How does a binder hold on to a surface where greasy side chains lie next to charges and exposed backbone? It has to cover the nonpolar patches while giving any polar group it buries a partner in place of water. That was the problem posed by this site on a bacterial BrnT family toxin, and the binder was a nanobody.

The target sequence: MQLAWDPKKAAYNLRKHGVSFKEAATVFGDPFTVTFGDPDHSTEENRYLTIGRSENQSMLIVVHADRGEEVRIISARRATPRERRFYEEKEQT

The starting nanobody: DVQLVESGGGLVQAGGSLRLSCAASGFISRLDTLYWGRQAPGKGREWVSGIGLYNGVTAYASSVKGRFTISRDNAKNTLYLQMNNLKPEDTALYYCARRVPIALFDYTDYWGQGTQVTVSS

This is the structural model for those sequences.
Amino acid sequence: MQLAWDPKKAAYNLRKHGVSFKEAATVFGDPFTVTFGDPDHSTEENRYLTIGRSENQSMLIVVHADRGEEVRIISARRATPRERRFYEEKEQT
Amino acid sequence: DVQLVESGGGLVQAGGSLRLSCAASGFISRLDTLYWGRQAPGKGREWVSGIGLYNGVTAYASSVKGRFTISRDNAKNTLYLQMNNLKPEDTALYYCARRVPIALFDYTDYWGQGTQVTVSS
């Protein structure tokens, strides 16, 4: 899996959401991530939404697009309390 | 309906090895998660190992880490669990499971019927 992003979008996302794309990228090392197709954009491009835990233990929502083995990060934000509970219920063993 | 068929269980002496297989019918999306669980007699279910098909990242329960290896054959829609250095406490009915996202922040799990692993001392 190769990760990439637009530096201008990364700067905007950090300003808007307080989440760097470098931290968002670490979500893809979380074995307990859940990825969904993005229904609002799936017909124009293959967009996906992934919930997972970053290396800093932050629960993030990462919007990304795929092209082959490359994953392009489009935006990232912290999960809401409801979204975090969804993840934590699925993390149980 | 999605069906999961486990095989490869059996009786083995402690220290031995077994390889479990899980054949999945139907389409497997890269958004799915595949995992193994087990249930020992008189105990609750225990998650054993999983592999995310989107990120390829594997995880293991601490009780099996270093002894068990999860893998997948994409061409055959088959999940494997290589179990080495088996111990009597590994005795259980082993299930494979497929977690399928069905809506934003929602999913359904599909379970196989399981394959019995018995480890004698």

Every structure and binding outcome here is a prediction, with no laboratory measurement behind it. Residues are numbered sequentially along each chain, not by an antibody scheme.

At the start, the nanobody's CDR1 loop lay by target T35, Y48 and D66, while CDR2 reached from the target loop around P31 across to H64 and D66. CDR3 covered a largely nonpolar patch that included target F36, L49 and F86. Each variant made one replacement in the current lead, meaning the best nanobody so far.

## Position 54, leucine

Y54→L, in CDR2, gave a poorer predicted binder than the starting design. The tyrosine had rested against target M1, F28, T35, H64 and D66, and hydrogen-bonded to H64 and D66. Leucine is shorter and has no hydroxyl, which probably mattered, although the variant could not be placed reliably on the target.

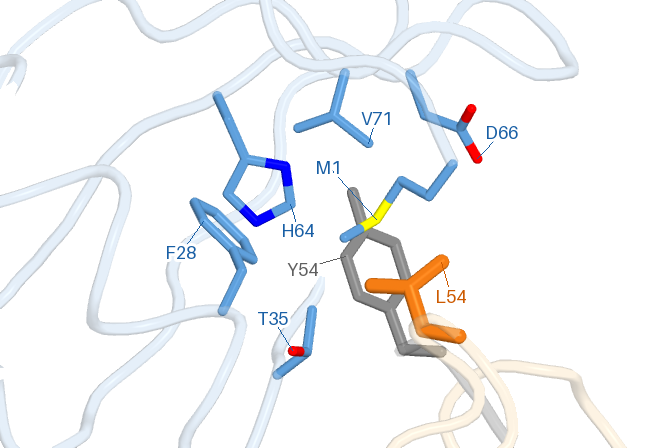
Y54→L, with the old side chain in gray, the new one in orange, and target residues including F28, H64 and D66 in blue. Each close-up shows one of several predicted models, with close polar atoms joined by dashes; the description keeps to bonds found in a majority of the models.

## Position 31, glycine

In CDR1, L31→G also made a poorer predicted binder. The leucine had lain against target T35 and Y48, and no dependable arrangement emerged with glycine. Removing the side chain presumably gave up that nonpolar contact and may have loosened the loop as well.

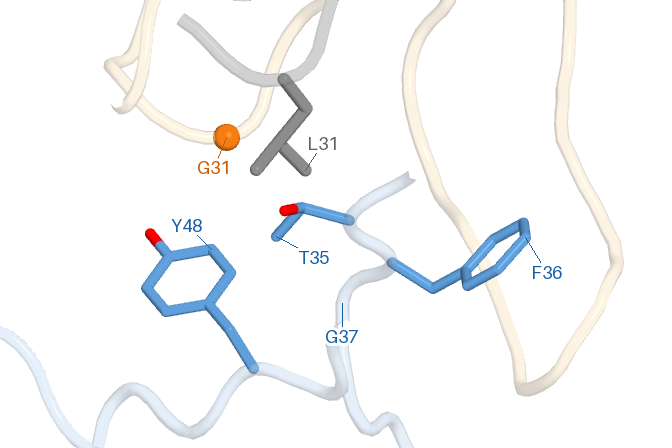
L31→G beside target T35, F36, G37 and Y48.

## Position 57, phenylalanine

With V57→F in CDR2, the nanobody was a poorer predicted binder. Valine had sat against target P31. An aromatic ring can pair well with proline, but here it may have been too bulky; the modelled complex was too uncertain to confirm that.

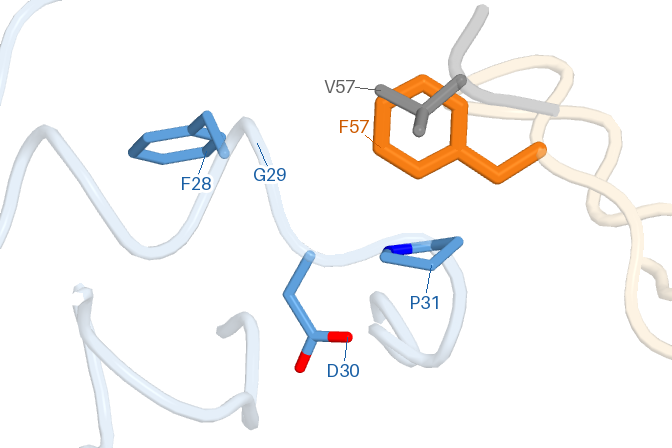
V57→F near the target stretch from F28 to P31.

## Position 31, isoleucine

L31→I left predicted binding about the same. Isoleucine kept the contacts with target T35 and Y48 and added F36, while binder Y54 lost touch with target T35. Set beside the glycine result, this suggested that nonpolar bulk mattered more than its exact branching. The starting design remained the current lead.

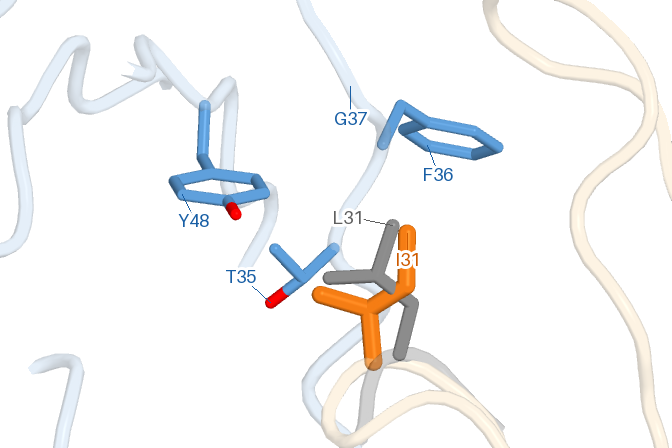
L31→I with target T35, F36, G37 and Y48.

## Position 54, arginine

A poorer predicted binder came from Y54→R. No trustworthy placement was found, so the new contacts were unknown. Arginine could in principle pair with target D66, but a flexible, charged chain was apparently no substitute for a ring that met target M1 and F28 while presenting a hydroxyl to H64 and D66.

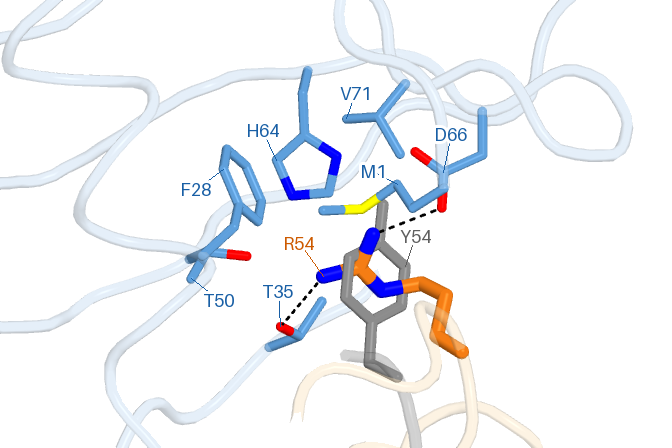
Y54→R among target residues including M1, F28, H64 and D66.

## Position 30, tyrosine

The CDR1 replacement R30→Y produced a poorer predicted binder. Arginine had formed a salt bridge with target D66, which neutral tyrosine cannot do. Losing that charge pair was the likely cause, though the variant's position on the target remained unresolved.

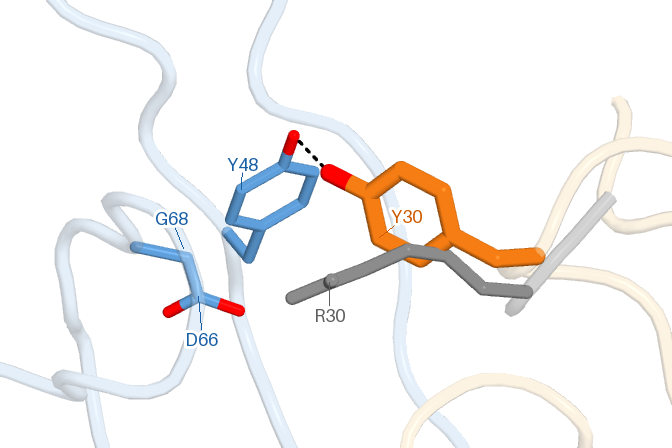
R30→Y near target Y48, D66 and G68.

## Position 103, leucine

In CDR3, A103→L made the nanobody a poorer predicted binder. Alanine had only grazed target F36, and with leucine the complex had no convincing geometry. So faint a contact explains little, but there may have been no room for a larger side chain.

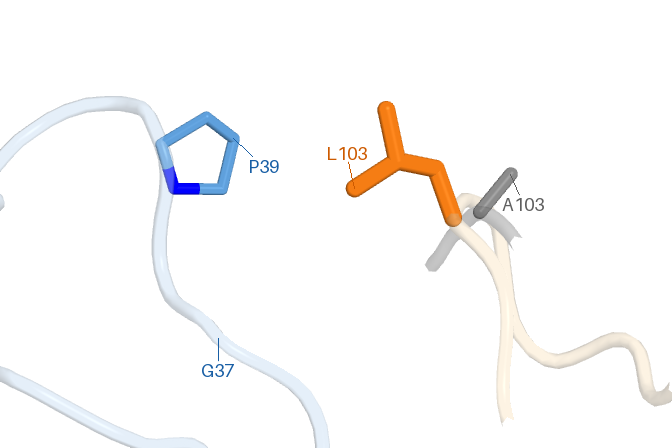
A103→L beside target G37 and P39.

## Position 104, proline

Next door, L104→P yielded a poorer predicted binder too. Leucine had covered target F36 and L49, whereas the proline variant could not be positioned with any certainty. Proline has less reach and restricts the backbone, so it may have both uncovered the patch and bent CDR3.

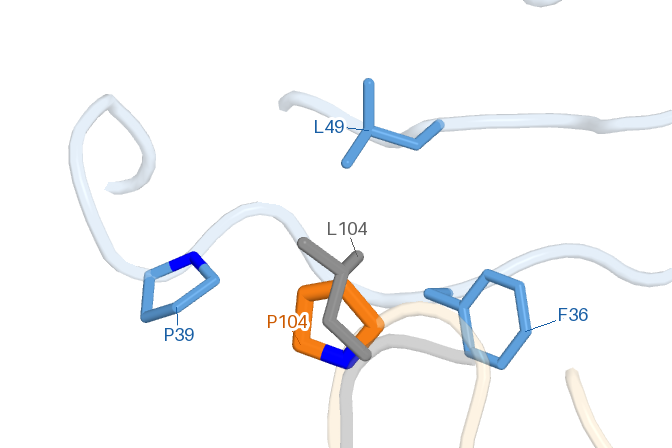
L104→P with target F36, P39 and L49.

## Position 105, leucine

The F105→L variant was a poorer predicted binder. This CDR3 phenylalanine had nestled among target F36, L49, I51, I61, E83 and F86, where strands meet a helix. Leucine is also hydrophobic, but it probably could not fill the space as a broad, flat ring did. There was no reliable structure against which to check this.

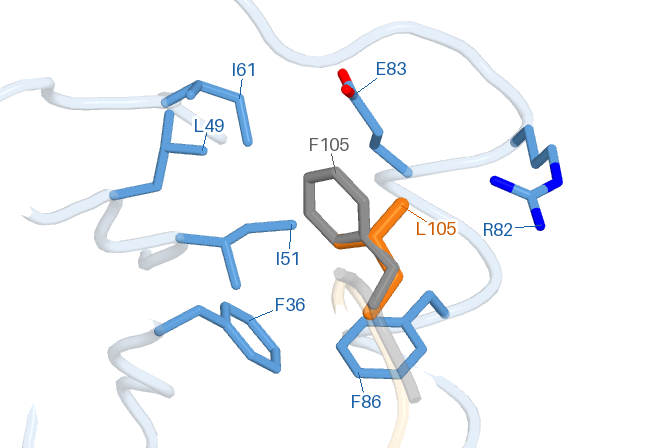
F105→L among target residues including F36, L49, I51, I61 and F86.

## Position 58, phenylalanine

T58→F, in CDR2, gave a better predicted binder and became the current lead. Old and new side chains alike only brushed target P31. Elsewhere, binder N55 gained a hydrogen bond to the backbone of target F28, while binder L104 lost contact with target L49. The benefit may therefore have been indirect, through a shift in how CDR2 sat.

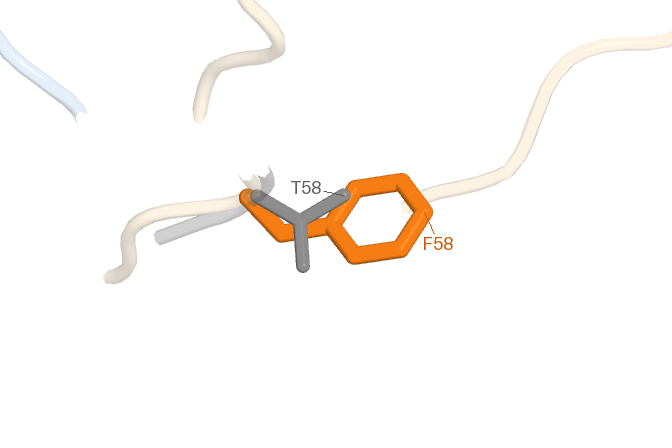
T58→F, with no target residue near enough to be drawn.

## Position 57, alanine

Made on that new lead, V57→A resulted in a poorer predicted binder. Valine by now touched both G29 and P31 of the target, and alanine reached only P31. Since phenylalanine had also fared worse, the position seemed to suit a medium-sized side chain.

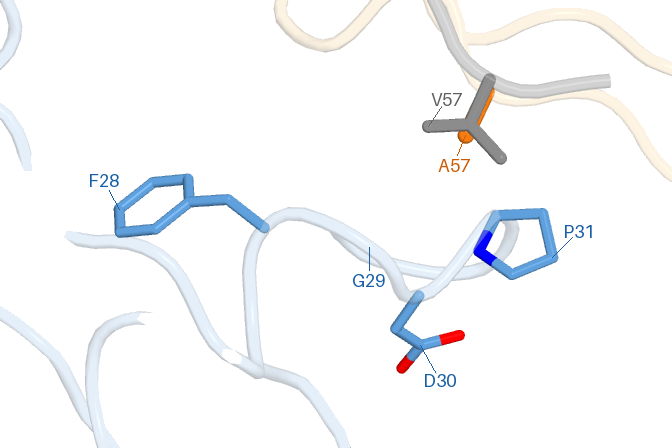
V57→A alongside target F28, G29, D30 and P31.

## Position 100, alanine

With V100→A in CDR3, the nanobody became a better predicted binder, and the replacement was carried forward alongside F58. Neither valine nor alanine made lasting contact with the target, so the contacts did not explain the gain. A smaller side chain might have let the loop settle more easily.

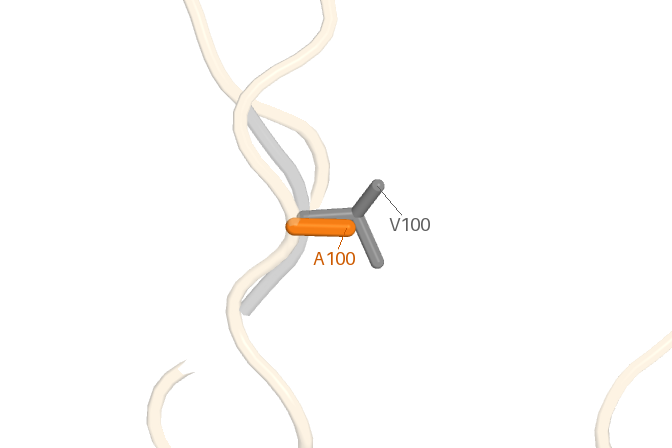
V100→A, with no target residue within drawing range.

## Position 52, asparagine

G52→N, in CDR2, produced a far better predicted binder. Glycine had made no consistent contact with the target. Asparagine hydrogen-bonded to the backbone of target P31 and T33, bonded to the T33 side chain too, and leaned against P31. Binder L31 meanwhile lost a contact it had picked up with target F36.

An asparagine amide can both donate and accept hydrogen bonds, and its short side chain has little freedom to lose on binding. That plausibly made it a good match for the exposed backbone of this loop. N52 joined F58 and A100 in the current lead.

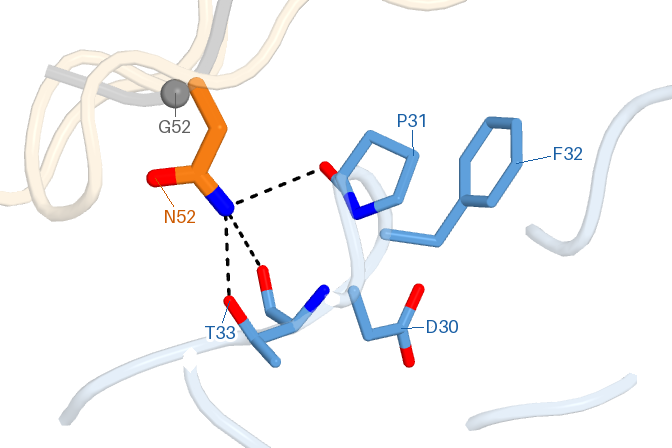
G52→N beside target D30, P31, F32 and T33.

## Position 54, glutamine

Against that lead, Y54→Q was a far poorer predicted binder. Glutamine still touched target T35 and hydrogen-bonded to D66, but it lost the bond to H64 and the tyrosine's close fit against M1, F28, H64 and D66. Binder N55 also lost its hydrogen bond to target T33, and binder L104 lost its regained contact with target L49.

Nonpolar, charged and neutral polar replacements had now all fallen short here, suggesting that the site favored tyrosine's combination of ring and hydroxyl.

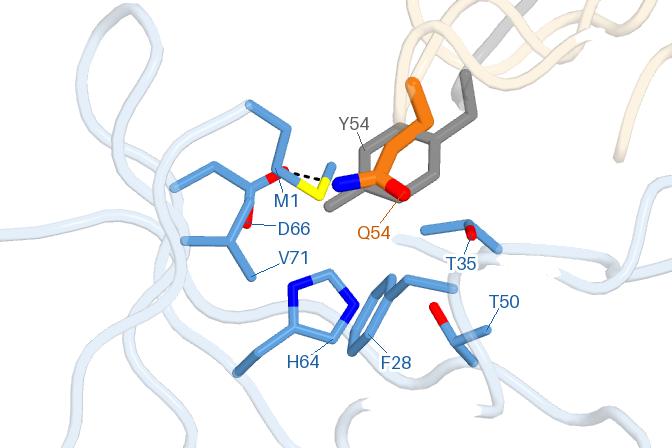
Y54→Q among target residues including F28, T35, H64 and D66.

## Position 59, isoleucine

The CDR2 replacement A59→I led to a poorer predicted binder. Both side chains lay against target P31 and F32, so the contacts offered no clear reason. The extra branched bulk found no new partner and may have crowded an already snug spot.

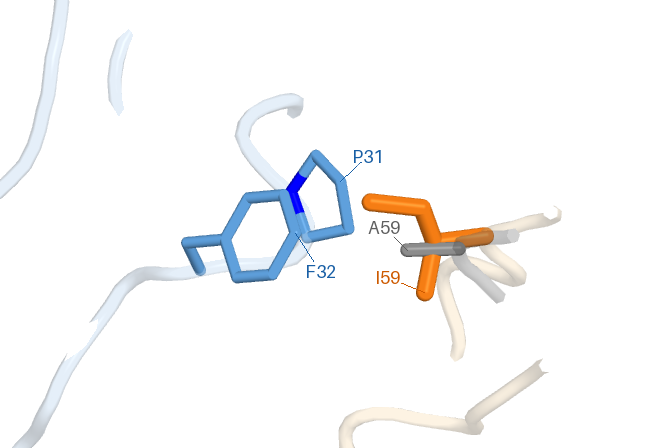
A59→I next to target P31 and F32.

## Position 101, tryptophan

P101→W, in CDR3, left the nanobody a poorer predicted binder. Proline had met target V34 and F36, whereas tryptophan, for all its size, kept only F36. Framework residue W47 of the binder gained a contact with target T93, but that apparently did not make up for losing V34, or perhaps for losing proline's hold on the loop's shape.

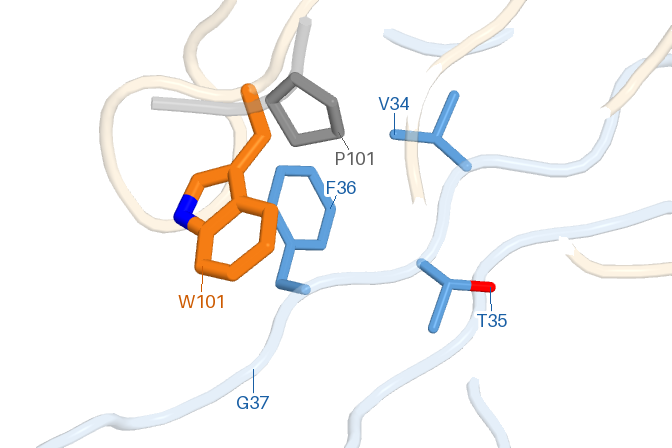
P101→W by the target strand from V34 to G37.

## Position 105, lysine

F105→K made a poorer predicted binder than the current lead. Lysine formed a salt bridge with target E83, but of the ring's nonpolar partners it retained only L49, and its positive charge came close to that of target R77. The new ion pair probably could not repay the lost hydrophobic burial and the nearby repulsion.

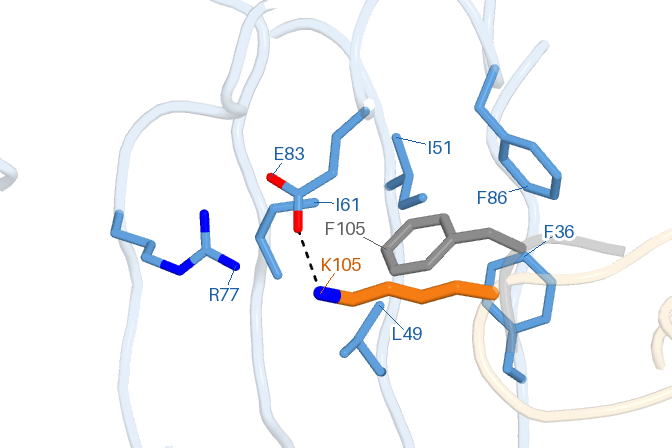
F105→K among target residues including F36, L49, R77, E83 and F86.

## The final design and what the predictions favor

The best design overall carried G52→N, T58→F and V100→A. It was a far better predicted binder than the start, with a confidently modelled interface.

Its sequence: DVQLVESGGGLVQAGGSLRLSCAASGFISRLDTLYWGRQAPGKGREWVSGINLYNGVFAYASSVKGRFTISRDNAKNTLYLQMNNLKPEDTALYYCARRAPIALFDYTDYWGQGTQVTVSS

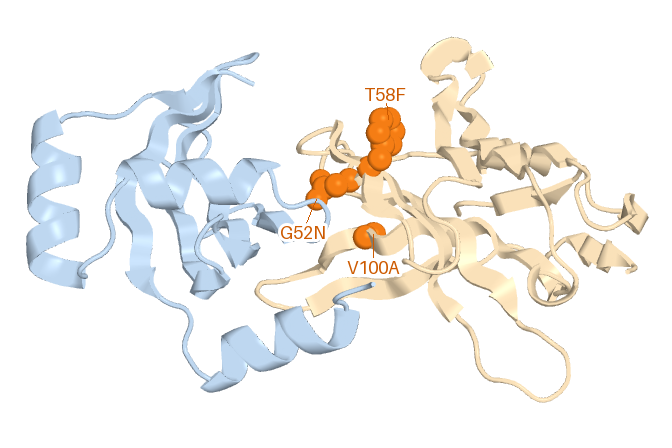
The whole final complex, with the target in pale blue, the binder in pale orange and the side chains that differ from the start as orange spheres.

So what does this target want? Over its nonpolar patch, the predictions favor a hydrophobic CDR3: an aromatic ring at binder position 105 among target F36, L49, I51, I61 and F86, supported by proline at 101 and leucine at 104. Around target H64 and D66, they favor tyrosine at binder position 54 and a positive arginine at 30, with leucine or isoleucine at 31 against target T35 and Y48.

Along the target loop from P31 to T33, they favor short polar side chains that bond to backbone, above all asparagine at binder position 52, with N55 also making such bonds. Beside these, valine suits binder position 57 and alanine suits 59. Phenylalanine at 58 and alanine at 100 are favored too, though probably indirectly.

The predictions argue against adding bulk at binder positions 57, 59, 101 or 103, trimming 31, 57 or 105, putting proline at 104, and giving up either the tyrosine at 54 or the charge at 30. They also argue against trading the ring at 105 for a positive charge, even with a salt bridge on offer.